# Mutating a minibinder against a DUF2383 domain-containing protein

The target is a DUF2383 domain-containing protein from Sphingobacterium.

Target sequence: MQQSTREPLDILHDLVEINNDRIEGYSKAIELLPGGQHTDLRSIFEKYRDQSADFKTEIAPLVLQIGQDLTDHTRLSGKIFRAWMSLKSTFSSADRLNVLELAEQGEEEFDKVYQNFLENEIGEDNPIREMLLRQSQEQKAAYDHIKILHDNAKVNV

Starting binder: SEESEEEKERRKRRLRRMIIRLEIVLSILDVAEKFASEESKEKIEEIKEELREAIEELREELAQ

Predicted starting complex, target first:
């Protein structure tokens, strides 16, 4: 029992950190939008940021049950934070098309993360598989929505 | 004294997930670089280099 619980815990740690990255990414994408414009897009980005917060809320009780090694959490956070800050410092603001392309790229990568866990990291009998599959389907729907918005923005430019 | 096969496998999974996180950030920075001025491209490339060095370090650990 302890061994099977530890394997899901490693994956749950990954999911927390990936969703933290997604939350920060959407927060920075919102900061790039010109003030007073694209309120529809701001609302959509807030929705998907909150989707990741909801995913973390589902994961948190399972992680606390086992404990965790905090060293891995802090090892990359500074580097990722600096990367996000470089985006903010690089652009005073970005147009709708650019922000959507950034969001689409991020969502594509997050989809790959969930697929890799489902295909390569989680056994078919693992108890967290249903949660991962549902989160993957919800994130995929977010990716599909962003892609449609990006495709529409390309037509209107 | 020696790391068990289970401990080794858990360590390798942690290292692989850290590499994936940095690779995601690199992919997003690649997109941002397309829109950047030449001065901004230099700043983005400096951060990308730092991330690539971190990935290389993680890959060396993964091989152990």
């Amino acid at each position: 029992m302890q061994q099977s619980t530890r394997e899901p815990l490693d994956i749950l740690h990954d999911l927390v950190e990936i969703n933290n990255d997604r939350i920060e990414g959407y927060s920075k994408a919102i900061e790039l939008l010109p003030g007073g414009q694209h309120t529809d897009l701001r609302s959509i980005f807030e929705k998907y940021r909150d989707q990741s917060a909801d995913f973390k809320t589902e994961i948190a009780p399972l992680v606390l049950q086992i404990g965790q090694d905090l060293t891995d959490h802090t090892r990359l956070s500074g580097k990722i934070f600096r990367a996000w800050m470089s985006l903010k410092s690089t652009f005073s603001s970005a147009d709708r098309l650019n922000v959507l392309e950034l969001a689409e790229q991020g969502e594509e990568e997050f989809d790959k993360v969930y697929q890799n866990f489902l295909e390569n990291e989680i056994g078919e009998d693992n108890p967290i598989r249903e949660m991962l599959l549902r989160q993957s389907q919800e994130q995929k729907a977010a990716y599909d929505h962003i892609k449609i918005l990006h495709d529409n923005a390309k037509v209107n430019v | 004294s020696e790391e068990s096969e289970e401990e080794k496998e858990r360590r390798k999974r942690r290292l692989r997930r850290m590499i994936i996180r940095l690779e995601i950030v690199l992919s997003i920075l690649d997109v941002a670089e397309k829109f950047a001025s030449e001065e901004s491209k230099e700043k983005i490339e400096e951060i990308k280099e730092e991330l690539r060095e971190a990935i290389e370090e993680l890959r060396e650990e993964l091989a152990q």

Every structure here is a computed model, and every effect on binding is predicted from such models rather than measured.

1. What happens when the binder's arginine 21 changes to leucine and its glutamate 50 to alanine? Arg21 forms salt bridges with the target's Glu17 and Asp21, and Glu50 with its Lys79 and Arg82. The variant scores far below the starting design, which remains the incumbent, or best design so far. The modelled binder has no reliable placement, probably because neutral side chains cannot replace the charge pairing on either helix.

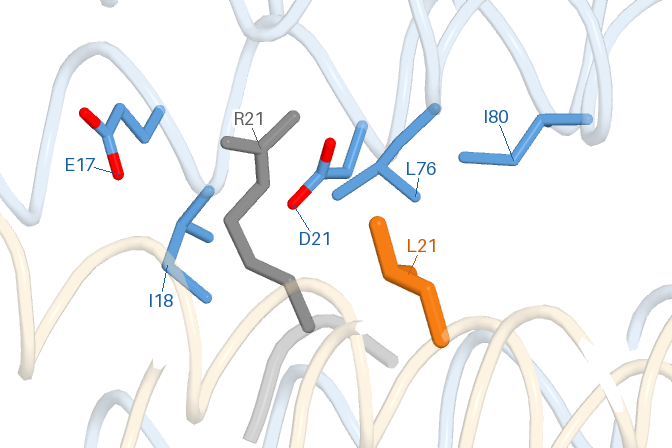
Binder arginine 21 to leucine, with the old side chain gray, the new one orange and target residues, including Glu17 and Asp21, blue. Only one of the repeated predictions is pictured each time, with dashes for its possible hydrogen bonds; some don't hold up in repeat predictions, and the text doesn't count them.

2. How does the binder fare with methionine 18 to glutamate and alanine 32 to lysine? Met18 rests against target Arg75 and Leu76, and Ala32 against target Phe91. Together the mutations are predicted to weaken binding severely. No dependable complex emerges, and a plausible cause is the cost of pressing charged groups against nonpolar side chains.

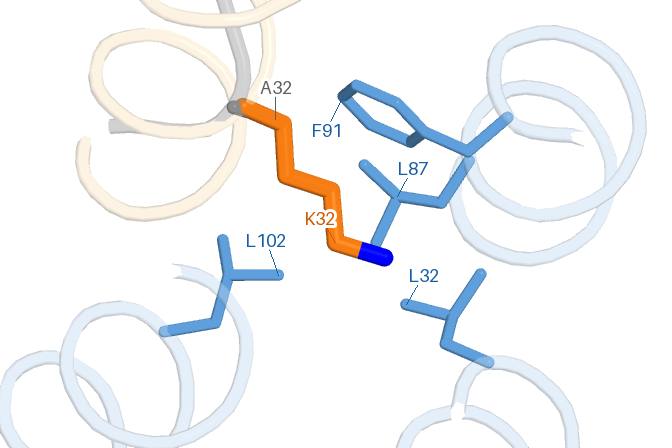
Binder alanine 32 to lysine, overlaid on the earlier design's pose, near target Leu87, Phe91 and Leu102.

3. What about arginine 17 to lysine with alanine 54 to aspartate? Binder Arg17 touches target His13 and pairs with target Asp14, while Ala54 lies against target Lys79. This step is predicted to improve binding, and both mutations enter the incumbent. Lys17 contacts the target's Asp14 and Phe117 and bridges to its Glu121. Asp54 takes over the salt bridge to target Lys79 from binder Glu50. Either new pairing could account for the gain.

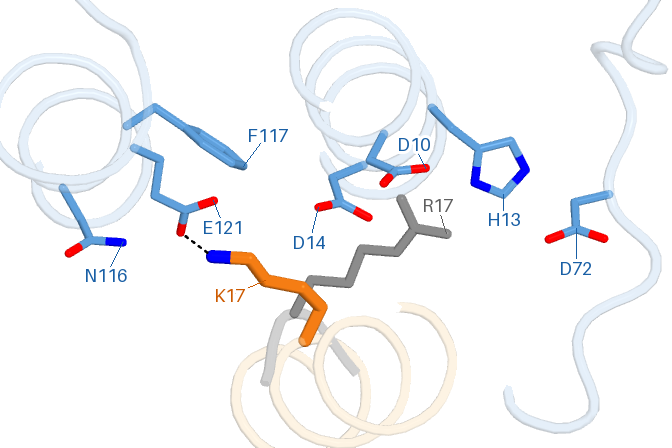
Binder arginine 17 to lysine, among target His13, Asp14, Phe117 and Glu121.

4. What comes of changing serine 27 to glycine and phenylalanine 35 to histidine? Binder Ser27 sits against target Gln105, and Phe35 against target Phe91, Asn98 and Glu101. The result scores far below the incumbent. His35 hydrogen-bonds to target Asn98 and Glu101, but Gly27 only grazes Gln105, and binder Lys17 loses target Phe117 and Glu121. Glycine tends to destabilize helices and may do so here, though this step alone cannot separate the mutations.

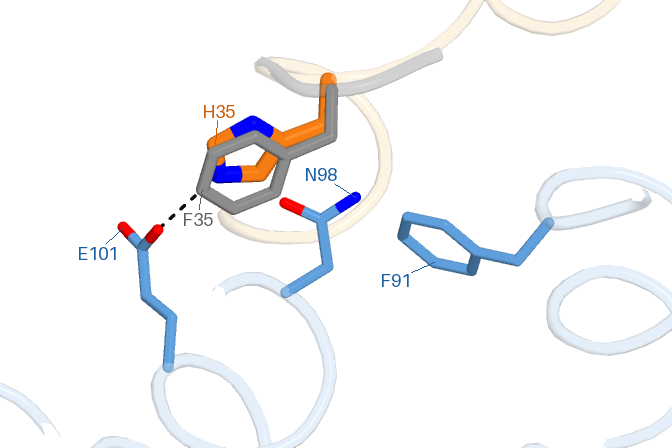
Binder phenylalanine 35 to histidine, beside target Phe91, Asn98 and Glu101.

5. How do isoleucine 20 to leucine and arginine 21 to methionine affect the binder? Ile20 brushes target Val113, while Arg21 lies along target Ile18, Leu76 and Ile80 and pairs with target Glu17 and Asp21. The mutations are predicted to impair binding greatly, leaving the binder's position uncertain. Methionine can mimic arginine's nonpolar stem but lacks its charged tip, which seems the likelier problem.

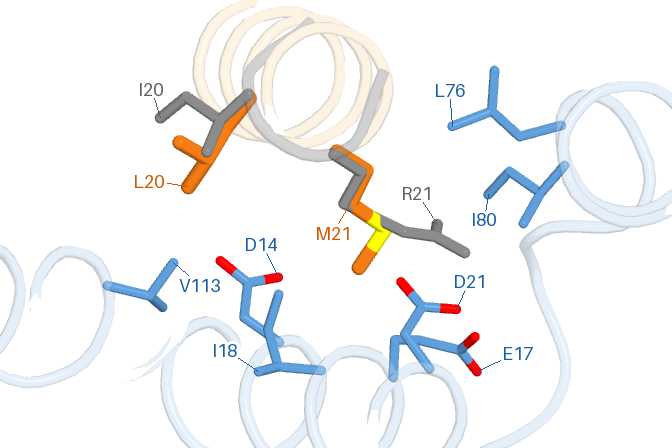
Binder arginine 21 to methionine and isoleucine 20 to leucine, near target Glu17, Asp21 and Val113.

6. What follows from arginine 21 to serine and leucine 22 to alanine? Binder Arg21 bridges the target's Glu17 and Asp21, and Leu22 leans on its Leu76. This design scores far below the incumbent. Ser21 makes a hydrogen bond to target Asp21, but the salt bridges are gone and Ala22 hardly reaches Leu76. Both side chains appear too short for their sites.

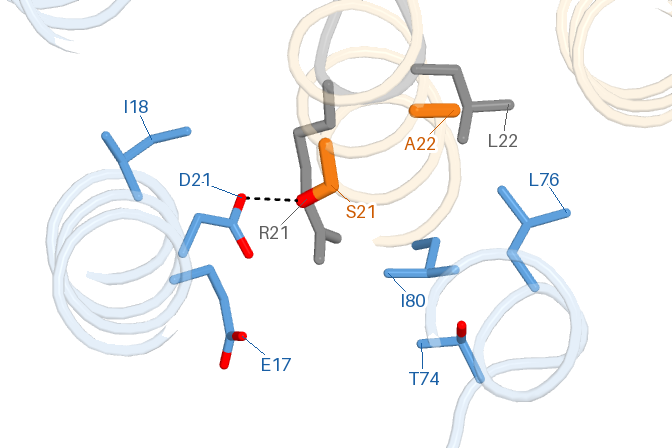
Binder arginine 21 to serine and leucine 22 to alanine, facing target Glu17, Asp21 and Leu76.

7. Where do leucine 22 to aspartate and leucine 58 to glutamine lead? Binder Leu22 contacts target Leu76, whereas Leu58 only skims target Arg75. Binding is predicted to weaken sharply. Asp22 gives up Leu76 for a faint contact with target Ile80, and Gln58 has no lasting partner. A carboxylate probably suits this hydrophobic patch poorly, since it must shed water with little in return.

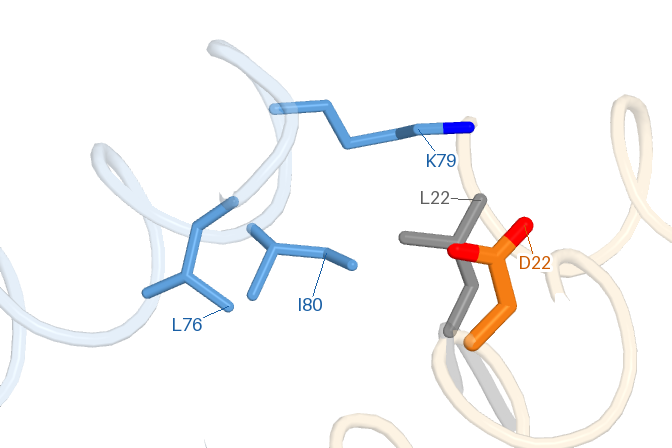
Binder leucine 22 to aspartate, beside target Leu76, Lys79 and Ile80.

8. What if phenylalanine 35 to histidine comes with serine 40 to glycine? Binder Phe35 touches target Phe91, Asn98 and Glu101, and Ser40 hydrogen-bonds to the backbone of target Thr90. The pair is predicted to strengthen binding and is carried forward. His35 keeps touching Phe91 and adds hydrogen bonds to Asn98 and Glu101, which may outweigh Gly40's fading contact with Thr90. Since step 4 has the same histidine, its loss now points toward Gly27.

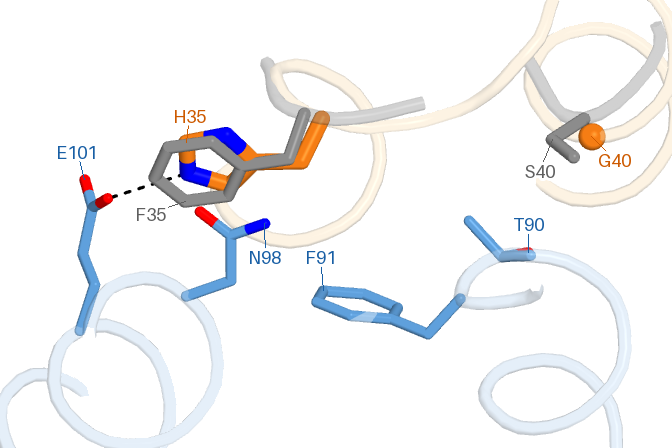
Binder phenylalanine 35 to histidine and serine 40 to glycine, with target Thr90, Phe91, Asn98 and Glu101.

9. How does the binder respond to arginine 21 to methionine plus isoleucine 24 to alanine? Arg21 pairs with target Glu17 and Asp21, and Ile24 rests on target Glu109. The variant scores far below the new incumbent, with no trustworthy bound arrangement. Losing a charge and, one helical turn away, a bulky side chain probably strips too much from this face.

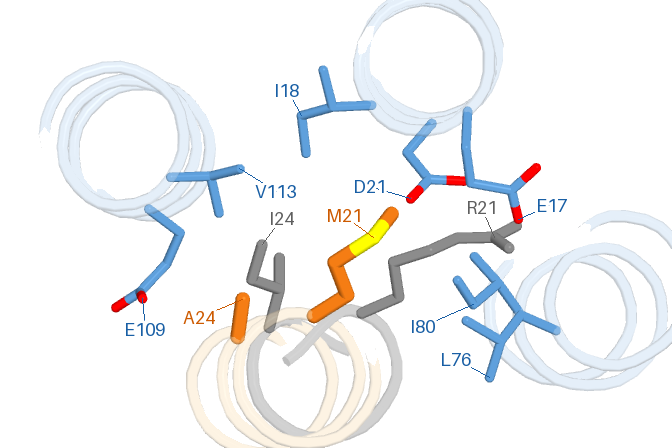
Binder arginine 21 to methionine and isoleucine 24 to alanine, near target Glu17, Asp21 and Glu109.

10. What is the effect of glutamate 6 to aspartate and arginine 21 to phenylalanine? Binder Glu6 scarcely meets target Arg6, while Arg21 contacts target Ile18 and Leu76 besides its acidic partners. This step is predicted to impair binding severely. The model is too uncertain to show new contacts, but an aromatic ring cannot form salt bridges, making position 21 the stronger suspect.

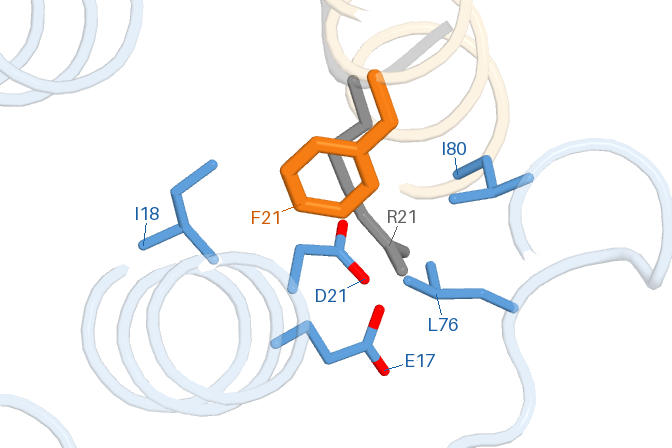
Binder arginine 21 to phenylalanine, among target Glu17, Ile18, Asp21 and Leu76.

11. What do arginine 14 to glutamate and isoleucine 28 to arginine do? Binder Arg14 has no consistent target contact in the incumbent, and Ile28 nestles against target Trp84 and Gly106. The design scores far below the incumbent and finds no convincing position. A long, charged arginine may not fit where isoleucine does, and the charge reversal at position 14 could also cost something on this acid-rich surface.

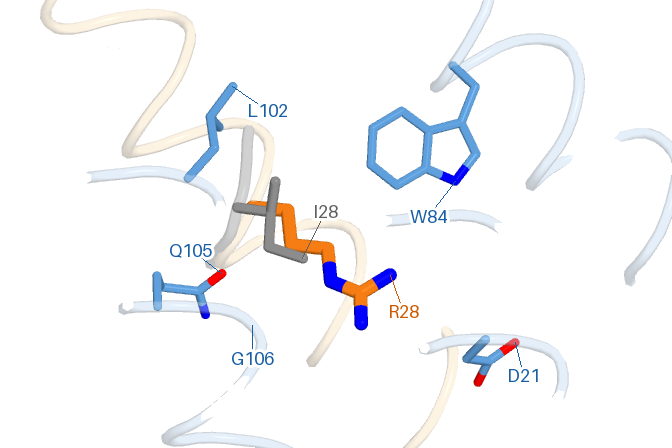
Binder isoleucine 28 to arginine, near target Trp84, Leu102, Gln105 and Gly106.

12. How does methionine 18 to glutamate combine with serine 27 to glycine? Binder Met18 lies on target Arg75 and Leu76, while Ser27 touches target Gln105 and hydrogen-bonds to target Glu109. The combination is predicted to weaken binding greatly. Glu18 sits against target Thr74 and Leu76 without bridging to Arg75, Gly27 loses the hydrogen bond, and binder Val25 leaves target Trp84. An unpaired charge and a more flexible helix could both contribute.

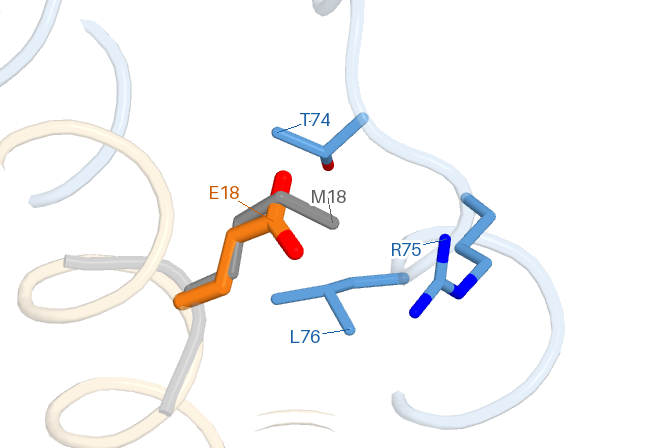
Binder methionine 18 to glutamate, beside target Thr74, Arg75 and Leu76.

13. What happens with glutamate 6 to threonine and lysine 17 to arginine? Binder Glu6 grazes target Arg6, and Lys17 touches target Asp14 and Phe117 while pairing with target Glu121. This variant scores below the incumbent. Thr6 makes no stable contact. Arg17 keeps lysine's partners and adds a salt bridge to Asp14, but binder Arg13 loses its own bridge to that residue. The arginines may compete, although the contacts do not clearly explain the drop.

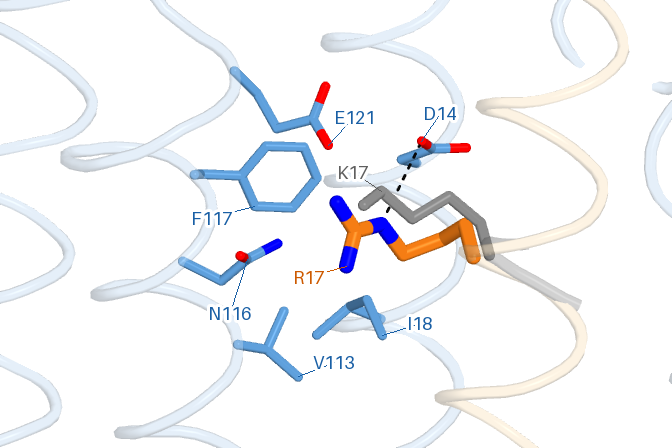
Binder lysine 17 to arginine, with target Asp14, Phe117 and Glu121.

14. What about arginine 21 to serine alongside isoleucine 24 to alanine? Binder Arg21 holds target Glu17 and Asp21, and Ile24 meets target Glu109. These mutations are predicted to impair binding heavily, and the complex has no well-defined geometry. As in step 9, the likely cause is the combined loss of charge pairing and side-chain bulk.

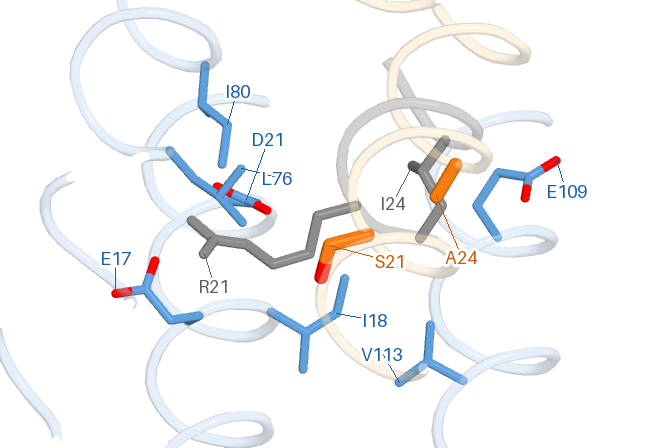
Binder arginine 21 to serine and isoleucine 24 to alanine, facing target Glu17, Asp21 and Glu109.

15. How does the binder fare with lysine 17 to phenylalanine and isoleucine 20 to leucine? Lys17 bridges to target Glu121 and touches target Asp14 and Phe117, while Ile20 just reaches target Val113. The design scores above the incumbent and replaces it. Phe17 gives up the salt bridge but settles against the target's Asp14, Ile18, Val113 and Phe117, and Leu20 remains marginal. Covering this largely hydrophobic patch plausibly explains the gain, though neither mutation is tested alone.

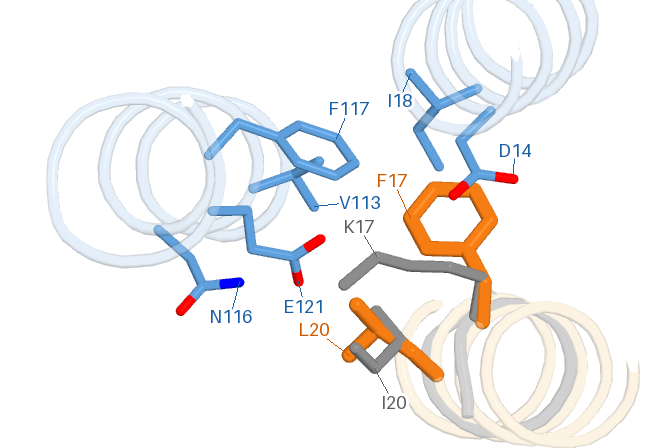
Binder lysine 17 to phenylalanine and isoleucine 20 to leucine, among target Ile18, Val113, Phe117 and Glu121.

16. What results from arginine 21 to methionine with glutamate 49 to asparagine? Binder Arg21 contacts target Leu76 and Ile80 and pairs with target Glu17 and Asp21, whereas Glu49 has no regular target partner. The variant scores far below the incumbent. Met21 fits against target Ile18, Asp21 and Ile80 without salt bridges, and binder Phe17 loses target Ile18 and Val113. With Asn49 also making no lasting contact, the missing positive charge is the likeliest cause.

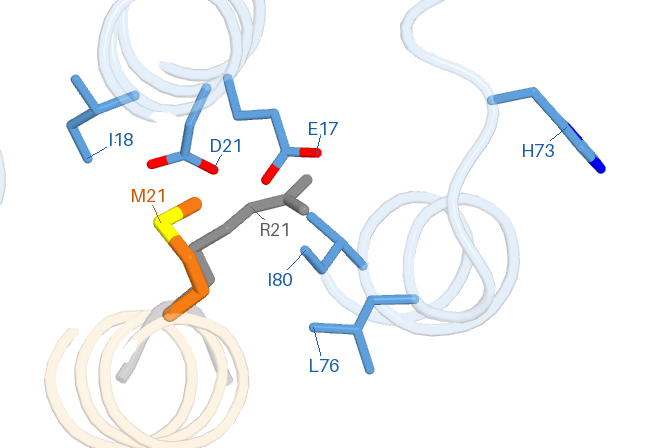
Binder arginine 21 to methionine, near target Glu17, Ile18, Asp21 and Ile80.

17. Where do phenylalanine 17 to asparagine and arginine 21 to tyrosine take the binder? Phe17 covers target Asp14, Ile18, Val113 and Phe117, and Arg21 bridges target Glu17 and Asp21. The step is predicted to weaken binding drastically, and the binder cannot be placed with confidence. Asparagine is probably too small and polar for the patch, and tyrosine offers the acids no positive charge.

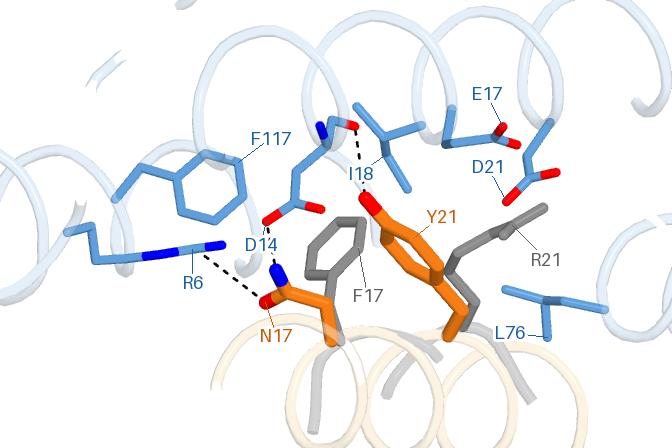
Binder arginine 21 to tyrosine and phenylalanine 17 to asparagine, with target Glu17, Ile18, Asp21 and Phe117.

The best design overall is the incumbent from step 15, which scores far above the start and has a confidently modelled interface. Its net mutations are arginine 17 to phenylalanine, isoleucine 20 to leucine, phenylalanine 35 to histidine, serine 40 to glycine and alanine 54 to aspartate.

Final binder: SEESEEEKERRKRRLRFMILRLEIVLSILDVAEKHASEEGKEKIEEIKEELREDIEELREELAQ

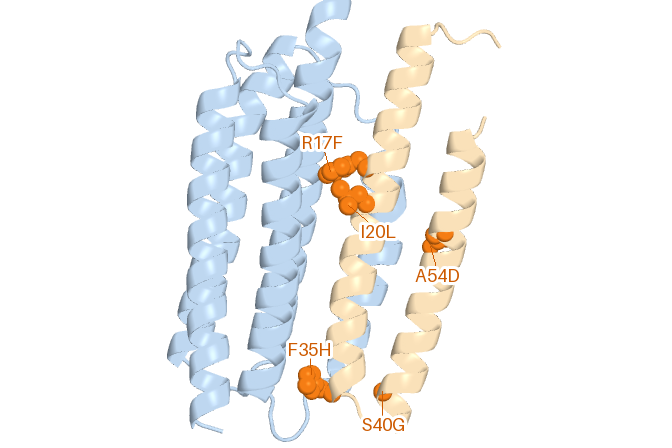
The whole final complex, with the target pale blue, the binder pale orange and side chains that differ from the start as orange spheres.

What does this target want from a binder? Because the mutations come in pairs, each single-position lesson is an inference. The predictions most consistently favor arginine at binder position 21, with its tip paired to target Glu17 and Asp21 and its stem against target Leu76 and Ile80. Every variant with leucine, methionine, serine, phenylalanine or tyrosine there scores far lower.

Along the same helix, the predictions favor nonpolar side chains: Phe17 on the target's Ile18, Val113 and Phe117, Met18 and Leu22 on its Leu76, Ile24 against its Glu109, Ile28 on its Trp84, and a small Ala32 near its Thr90. Polar contacts complete the favored interface, with Ser27 near the target's Gln105 and Glu109, His35 hydrogen-bonded to its Asn98 and Glu101, and Asp54, on the binder's second helix, paired with its Lys79. The predictions argue against replacing binder Arg21, placing charges at positions 18, 22, 28 or 32, trimming positions 22 or 24 to alanine, or putting glycine at position 27.